Designing a minibinder against an Arenimonas galactosyldiacylglycerol synthase

The surface our binder covers is a patchwork of short helices, strands and loops, where many acidic side chains surround a few aromatic and aliphatic ones. It belongs to a galactosyldiacylglycerol synthase from Arenimonas, and the sequence used here may be just one domain of that protein. Every structure and outcome that follows is a model's prediction, plausible but not verified by measurement.

Target sequence: MFRISLKGSRTTLGDIGEADLKILVDQFEEEHSNDRDYFVNADSLQLLVEAGISPDFADMLRIALANAGAGDGDGIDIVWQRV

Starting binder sequence: NAEEENREVARAHNKIAKRFRRERKNGTASEETAEEYLNELEEIRKEAEANPDISPSILQLLESLIKIIEKALEELQQ

Structure prediction before any mutation:
Amino acid sequence: MFRISLKGSRTTLGDIGEADLKILVDQFEEEHSNDRDYFVNADSLQLLVEAGISPDFADMLRIALANAGAGDGDGIDIVWQRV
Amino acid sequence: NAEEENREVARAHNKIAKRFRRERKNGTASEETAEEYLNELEEIRKEAEANPDISPSILQLLESLIKIIEKALEELQQ
């Protein structure tokens, strides 16, 4: 399992499986990067949904965006860690 | 292939977004760095617009970040 949290506040959003993590990493991981943090806004969430992330992961990100009050084009920064 | 080309643009976008957002959080955002990011994004957008394999969703992703940084640049200039 992999725990997703907000980078700034360290608020835990929830846990995801390997399949969801693979999609996140494949979509946004820089070549030669060891970073485990990603910017997510409504547009990047749509890309992740199109790539096939689970409904639970999509809901987690949607709720986090709503709670952050992210305006048009703005978003959140998330991090992951193995748990 | 087309999927990999779209992912390359998404990765480049995310790299710039993370850098800019880190600078804003740390208080190190400047006109100079914001202009550098905009120049980078404009080049990516120009190439993506010329490539028929790039999806509209990717173009919207680029436009959204460009608008965010443009707004921030205006605030930095005041």

The binder is a helical protein of 78 residues. Its first helix lies along the target's D26 to E30 and the strand from D37 to F39, reaching as far as D74 and D77. Its third helix meets the target's D43, S44 and L47, along with the loop at G73. Each round mutates the current lead, meaning the best design so far, and is judged against it. All mutations are in the binder.

We begin on the first helix. Is K15E with K18I a predicted upgrade over the starting design?

Prediction: No, it is a large downgrade. In the starting design, K15 rests against the target's E30, while K18 forms a salt bridge with the target's D37, hydrogen bonds to its backbone and touches Y38. After the mutations, the model cannot place the binder with confidence, so we have no new contacts to read. A reasonable inference is that glutamate faces repulsion from E30 and isoleucine gives up the charge pairing with D37, though we cannot divide the blame. The starting design stays.

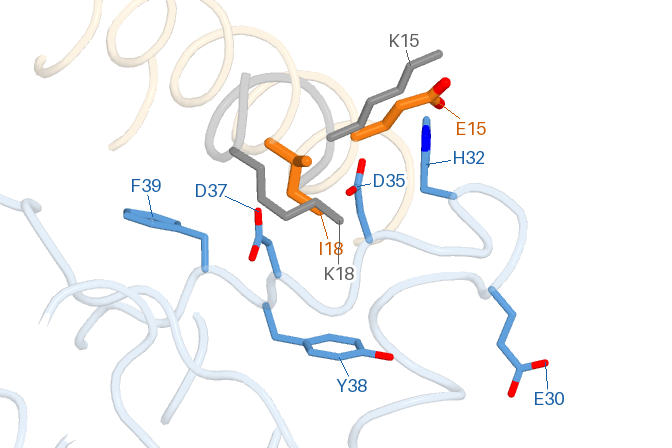
Binder mutations K18I and K15E near target E30, D35, D37, Y38 and F39, with old side chains in gray, new ones in orange and target residues in blue. These views use one predicted model apiece and draw its polar contacts as dashes; some don't hold up in repeat predictions, and the text doesn't count them.

If we want tighter binding, does the model make R7F with A17L, both in the first helix, look worth synthesizing?

Prediction: No, it probably binds much worse. F7 lies against the target's Q27 as arginine did, and L17 still meets the target's F39. The losses show up nearby: binder A10 leaves target F28, binder H13 leaves target F39, and binder N14 loses its hydrogen bond to the F39 backbone. Extra bulk may be propping the helix away from the surface, although either mutation could be responsible. We keep neither.

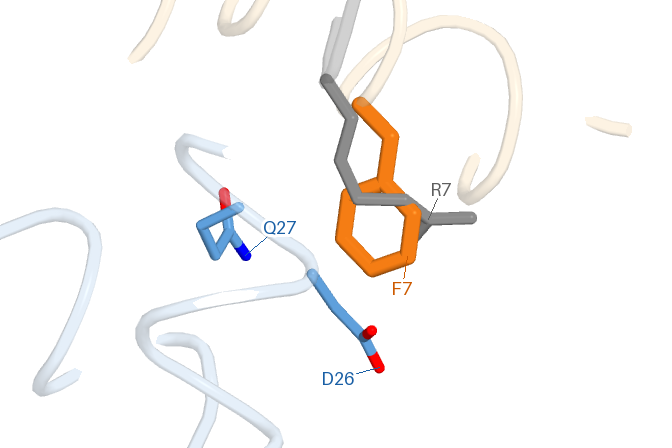
Binder mutation R7F beside target D26 and Q27.

Now to the third helix. Should we expect S57T to leave binding intact, or change it?

Prediction: Change it, and greatly for the better. Serine touches only the target's L47. Threonine keeps that contact, reaches the target's D43 and Q46, and hydrogen bonds to Q46. Its added methyl group and retained hydroxyl plausibly suit a spot where a leucine sits among polar residues. Binder S64 loses its hydrogen bond to target D43, but the gain comes anyway, and here a single mutation earns the credit. The S57T variant becomes the current lead.

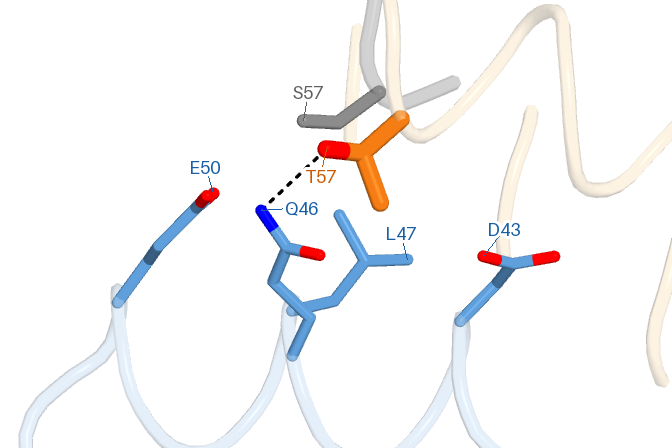
Binder mutation S57T among target D43, Q46, L47 and E50.

Is R7S with A17V a computed upgrade over the current lead?

Prediction: No, it is a steep downgrade. Where arginine lay against the target's Q27, serine only grazes D26 and Q27. V17 keeps the contact with target F39. Binder S64 regains its bond to D43, but binder R11 loses a hydrogen bond to the target's E29 backbone and binder K18 comes off Y38. Valine is branched close to the backbone and less comfortable in a helix than alanine, which could matter, but the shortened side chain at 7 is also a suspect. The lead is unchanged.

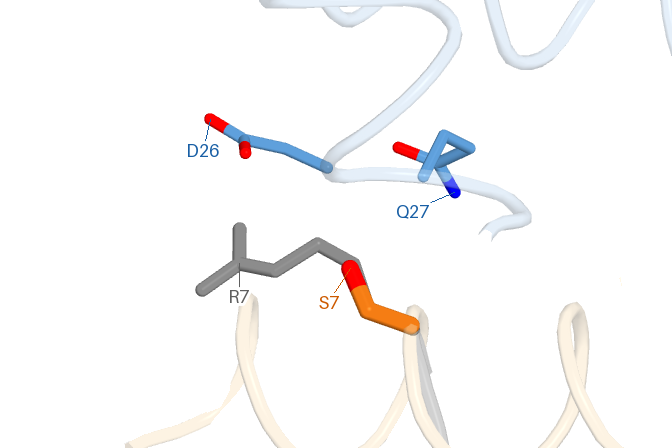
Binder mutation R7S near target D26 and Q27.

Would a variant with R11M and A17I be worth making, going by its modelled binding?

Prediction: No, it is likely to bind far more weakly. Binder R11 hydrogen bonds to the target's backbone at D26 and E29 while lying against F28 and E29. Methionine covers F28, E29 and E30, and its backbone bonds to that of Q27, but its side chain cannot donate hydrogen bonds as arginine does. I17 still touches target F39, while binder R21 loses its bond to the G75 backbone and binder T57 leaves D43. Notice that leucine, valine and isoleucine at 17 have all appeared in much poorer variants. That suggests little room above F39, though each came with a second mutation. We set this pair aside.

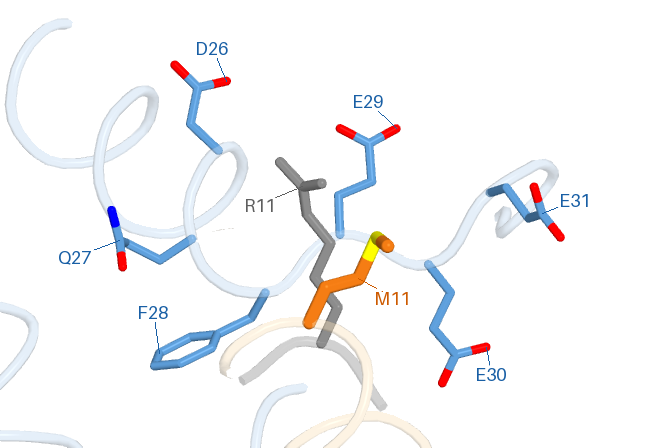
Binder mutation R11M along the target stretch from D26 to E31.

Should we expect A10L in the first helix and L61M in the third to preserve binding, or shift it?

Prediction: Shift it, much for the worse. Alanine at 10 sits on the target's F28, whereas leucine meets Q27 and L47 instead. Around it, binder R7 leaves Q27, and binder R11 loses both F28 and its bond to the D26 backbone. M61 touches the target's D43 and L47 just as leucine did. Since the disturbance clusters around position 10, crowding there is the likelier explanation, but M61 is not cleared. Neither is carried forward.

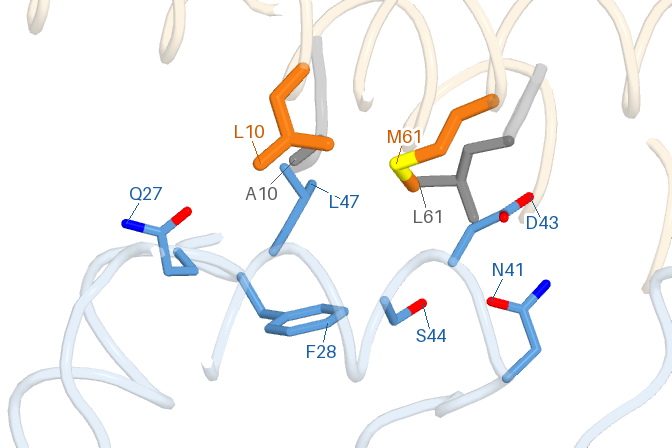
Binder mutations L61M and A10L with target Q27, F28, D43, S44 and L47.

Is R7Q by itself an upgrade in predicted binding?

Prediction: No, it is a sideways move. Arginine's contact with the target's Q27 dwindles to a light brush of glutamine against D26 and Q27. Apparently neither that contact nor the positive charge contributes much. Serine made similarly faint contact, so this result points suspicion toward A17V in that earlier pair. The lead keeps R7.

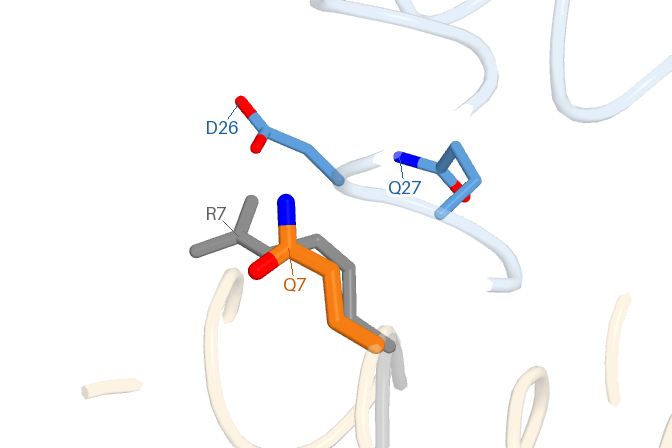
Binder mutation R7Q next to target D26 and Q27.

Does the model give us reason to synthesize A10P with Q60N for tighter binding?

Prediction: Probably not; binding looks unchanged. P10 keeps alanine's contact with target F28 and adds L47. In the third helix, Q60 lies against the target's D43, which the shorter asparagine hardly reaches. Binder T57 trades D43 for E50, binder S64 hydrogen bonds to N41 and D43, and binder R7 leaves Q27. Proline usually strains a helix, so its compact shape may be what lets it pass here, or gains and losses may simply cancel. The current lead stands.

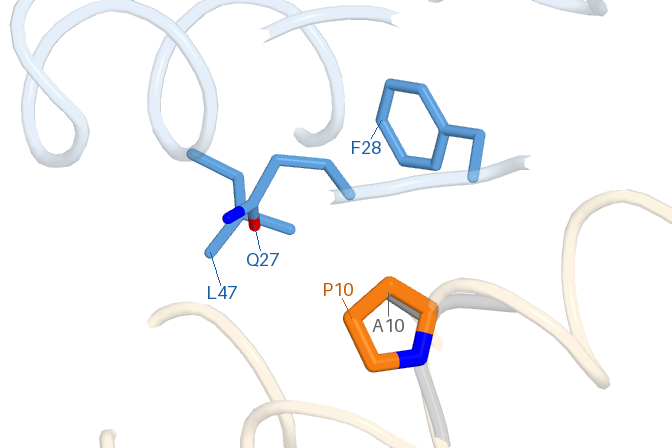
Binder mutation A10P facing target Q27, F28 and L47.

Farther along the first helix, should we expect R21L with R22Y to leave binding as it is, or alter it?

Prediction: Alter it, and sharply for the worse. Binder R21 lies against the target's F39 and D77, forms salt bridges with D74 and D77, and hydrogen bonds to the G75 backbone. Leucine retains only the F39 contact. Y22 removes a positive charge from beside the target's K7, but finds no lasting partner. Binder T57 also leaves D43. A new salt bridge from binder R24 to D74 and the return of the S64 bond to D43 do not rescue the variant. Losing the polar network of R21 is the most plausible cause, and both arginines stay.

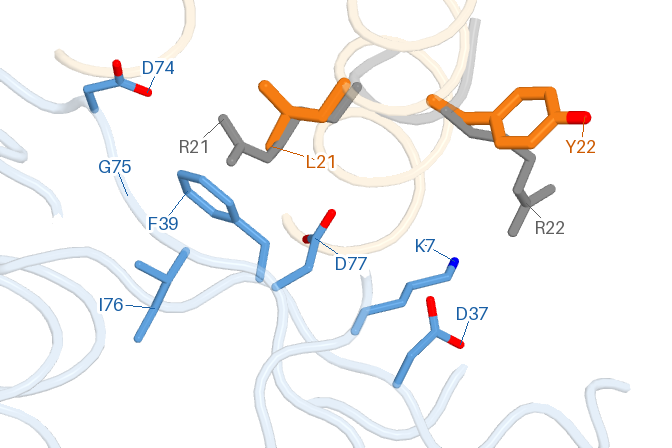
Binder mutations R21L and R22Y with target K7, F39, D74, G75 and D77.

Do N1S, N14Q and I68L together make a predicted upgrade over the current lead?

Prediction: Yes, they are a clear upgrade. Position 1, at the binder's tip, makes no steady contact before or after. In the first helix, Q14 preserves asparagine's contacts with target F28 and F39 and its hydrogen bond to the F39 backbone, and also reaches Y38. The longer side chain may fit this aromatic patch better while still offering an amide. In the third helix, residue 68 moves from target G73 to D74. Binder S64 bonds to D43 again, while K18 leaves Y38 and T57 leaves D43. No single mutation can claim the gain, and all three enter the lead.

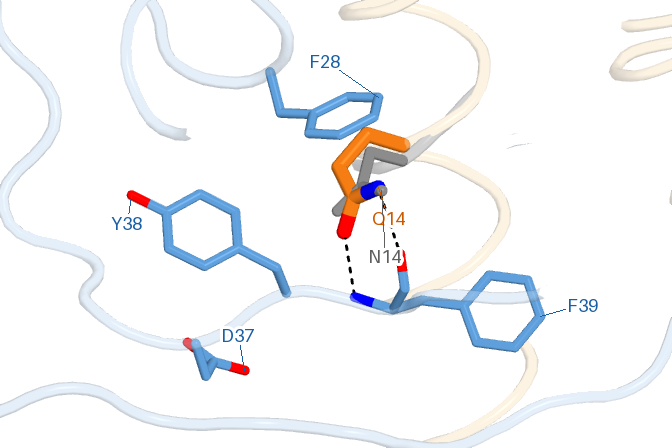
Binder mutation N14Q among target F28, D37, Y38 and F39.

Is a variant with R21E, Q60F and L61Y worth synthesizing, on its expected binding?

Prediction: No, it probably binds far worse. The model finds no trustworthy arrangement for the complex. Glutamate would put a negative charge where R21 pairs with the target's D74 and D77. The aromatic rings would have to fit where Q60 meets target D43 and L61 meets D43 and S44. Repulsion and crowding are both credible, and we cannot separate them. The lead stays as it is.

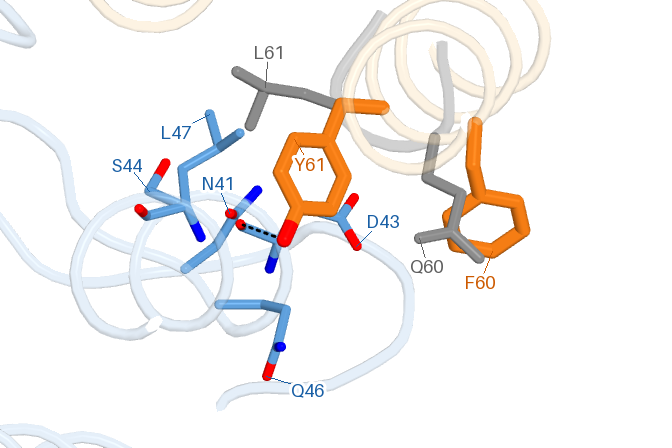
Binder mutations L61Y and Q60F near target N41, D43, S44, Q46 and L47.

Neither K25 in the first helix nor K71 in the third holds a steady target contact. Should we expect K25D with K71R to leave binding intact, or change it?

Prediction: Change it, plainly for the better. R71 hydrogen bonds to the target's D72 backbone, and binder R24 gains a salt bridge with D74, so the binder engages more of that acidic loop. D25, however, lands near the target's D77, like charge beside like charge, and its own contacts do not explain an improvement. It may help indirectly or merely be tolerated. Both mutations join the lead.

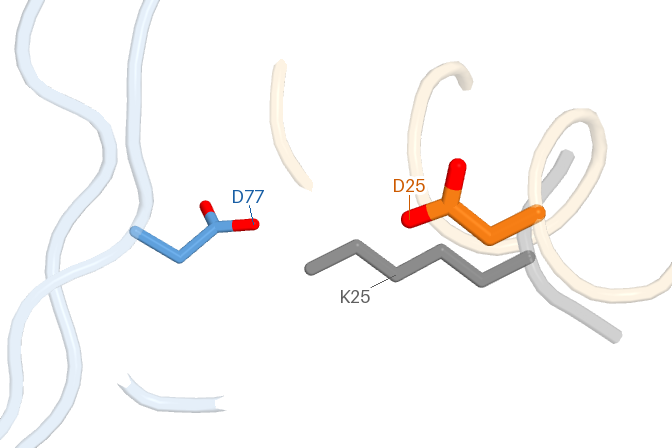
Binder mutation K25D near target D77.

Is the first-helix combination of A17D, K18N and R21Y an upgrade, as modelled?

Prediction: No, it is a severe downgrade, with no reliable placement on the target. In the current lead, A17 sits on target F39, K18 forms salt bridges with D35 and D37, and R21 does the same with D74 and D77. The variant removes both positive charges and puts a carboxylate where a methyl group met an aromatic ring. Any of these could hurt on so acidic a surface, and none is kept.

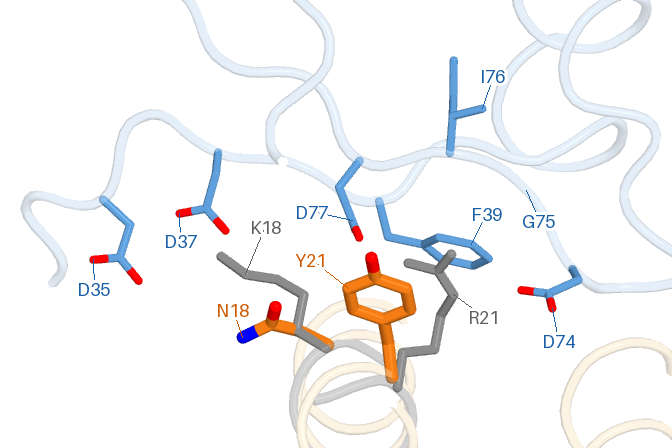
Binder mutations R21Y and K18N, with the variant laid onto the earlier design's pose, near target D35, D37, F39, D74 and D77.

Back in the third helix, is L59I with Q60A worth making for a computed gain in binding?

Prediction: Probably not; binding looks much the same. Residue 59 has no regular target contact as leucine or isoleucine. Alanine at 60 gives up most of glutamine's contact with target D43, and binder S64 picks up a hydrogen bond to N41. Together with the asparagine variant, this suggests that position 60 carries little load. We stay with the current lead.

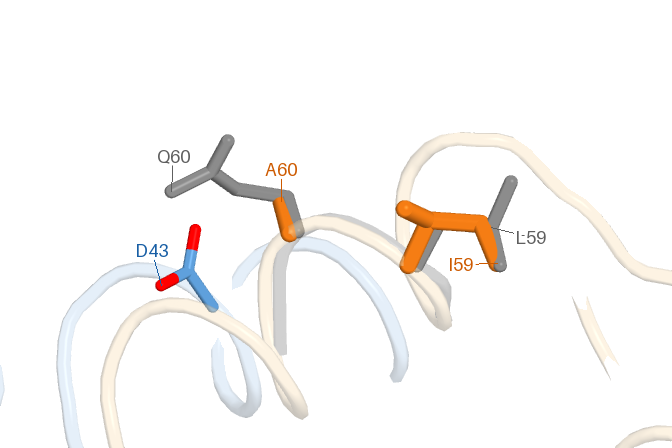
Binder mutations Q60A and L59I with target D43.

Should we expect E8K, a charge reversal in the first helix, to affect binding or leave it intact?

Prediction: Leave it intact. Neither glutamate nor lysine makes steady contact with the target from here. Positive charge seems to need a nearby partner to be useful, even against an acidic target. E8 remains.

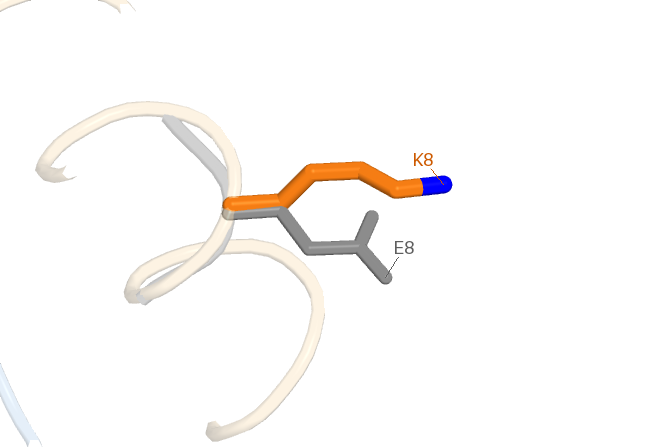
Binder mutation E8K, with no target residue close enough to be drawn.

Is R7Q a predicted upgrade when made in the lead as it now stands?

Prediction: No, it is again a sideways move. Arginine rests on the target's Q27, and glutamine only skims D26 and Q27. The same result in a different background strengthens the inference that this contact is dispensable. R7 is retained.

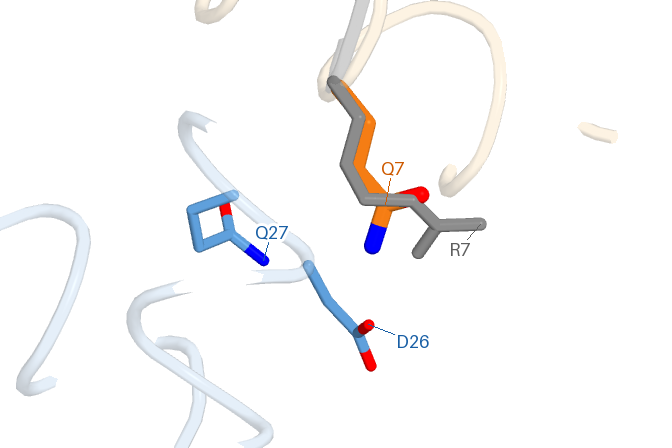
Binder mutation R7Q alongside target D26 and Q27.

The best design overall therefore carries N1S, N14Q, K25D, S57T, I68L and K71R. It is predicted to bind far better than the starting design, and the model is confident about its interface.

Final binder sequence: SAEEENREVARAHQKIAKRFRRERDNGTASEETAEEYLNELEEIRKEAEANPDISPTILQLLESLIKLIERALEELQQ

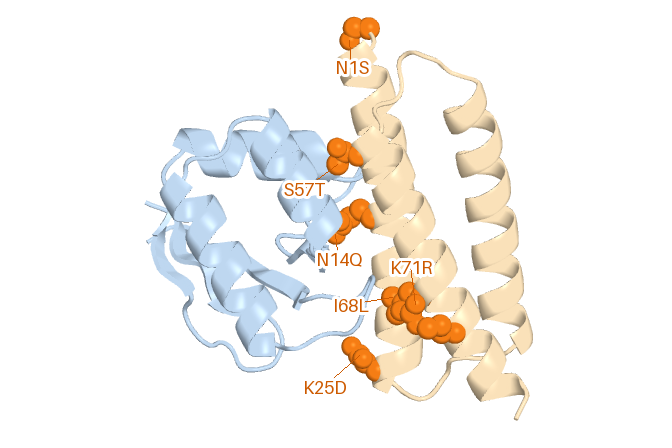
The whole final complex, with the target in pale blue, the binder in pale orange and the side chains that differ from the start as orange spheres.

So what does this target want from a binder? Along the first helix, the predictions favor long, positively charged side chains with specific partners: K18 for the target's D35 and D37, R21 for D74 and D77, and R11 for the backbone at D26 and E29. Between them, they favor a compact residue at 10 over target F28, alanine at 17 over F39, and an amide at 14 that bonds to the F39 backbone, with glutamine in the best design. These preferences are inferred from combined mutations.

On the third helix, the firmest lesson is threonine at 57, which in the final model lies against the target's Q46, L47 and E50 and now directs its hydrogen bond to E50. Binder I58 and L61 supply nonpolar contact beside it and S64 bonds to target D43, while L68 and R71 join R24 at the loop from D72 to D74. Position 7 accepts glutamine, position 60 accepts smaller residues, and the changes at 8 and 59 appear to make little difference. The predictions argue against removing or reversing the positive charges that face the target's acids, and against adding bulk at 10 or 17 or aromatic rings at 60 and 61.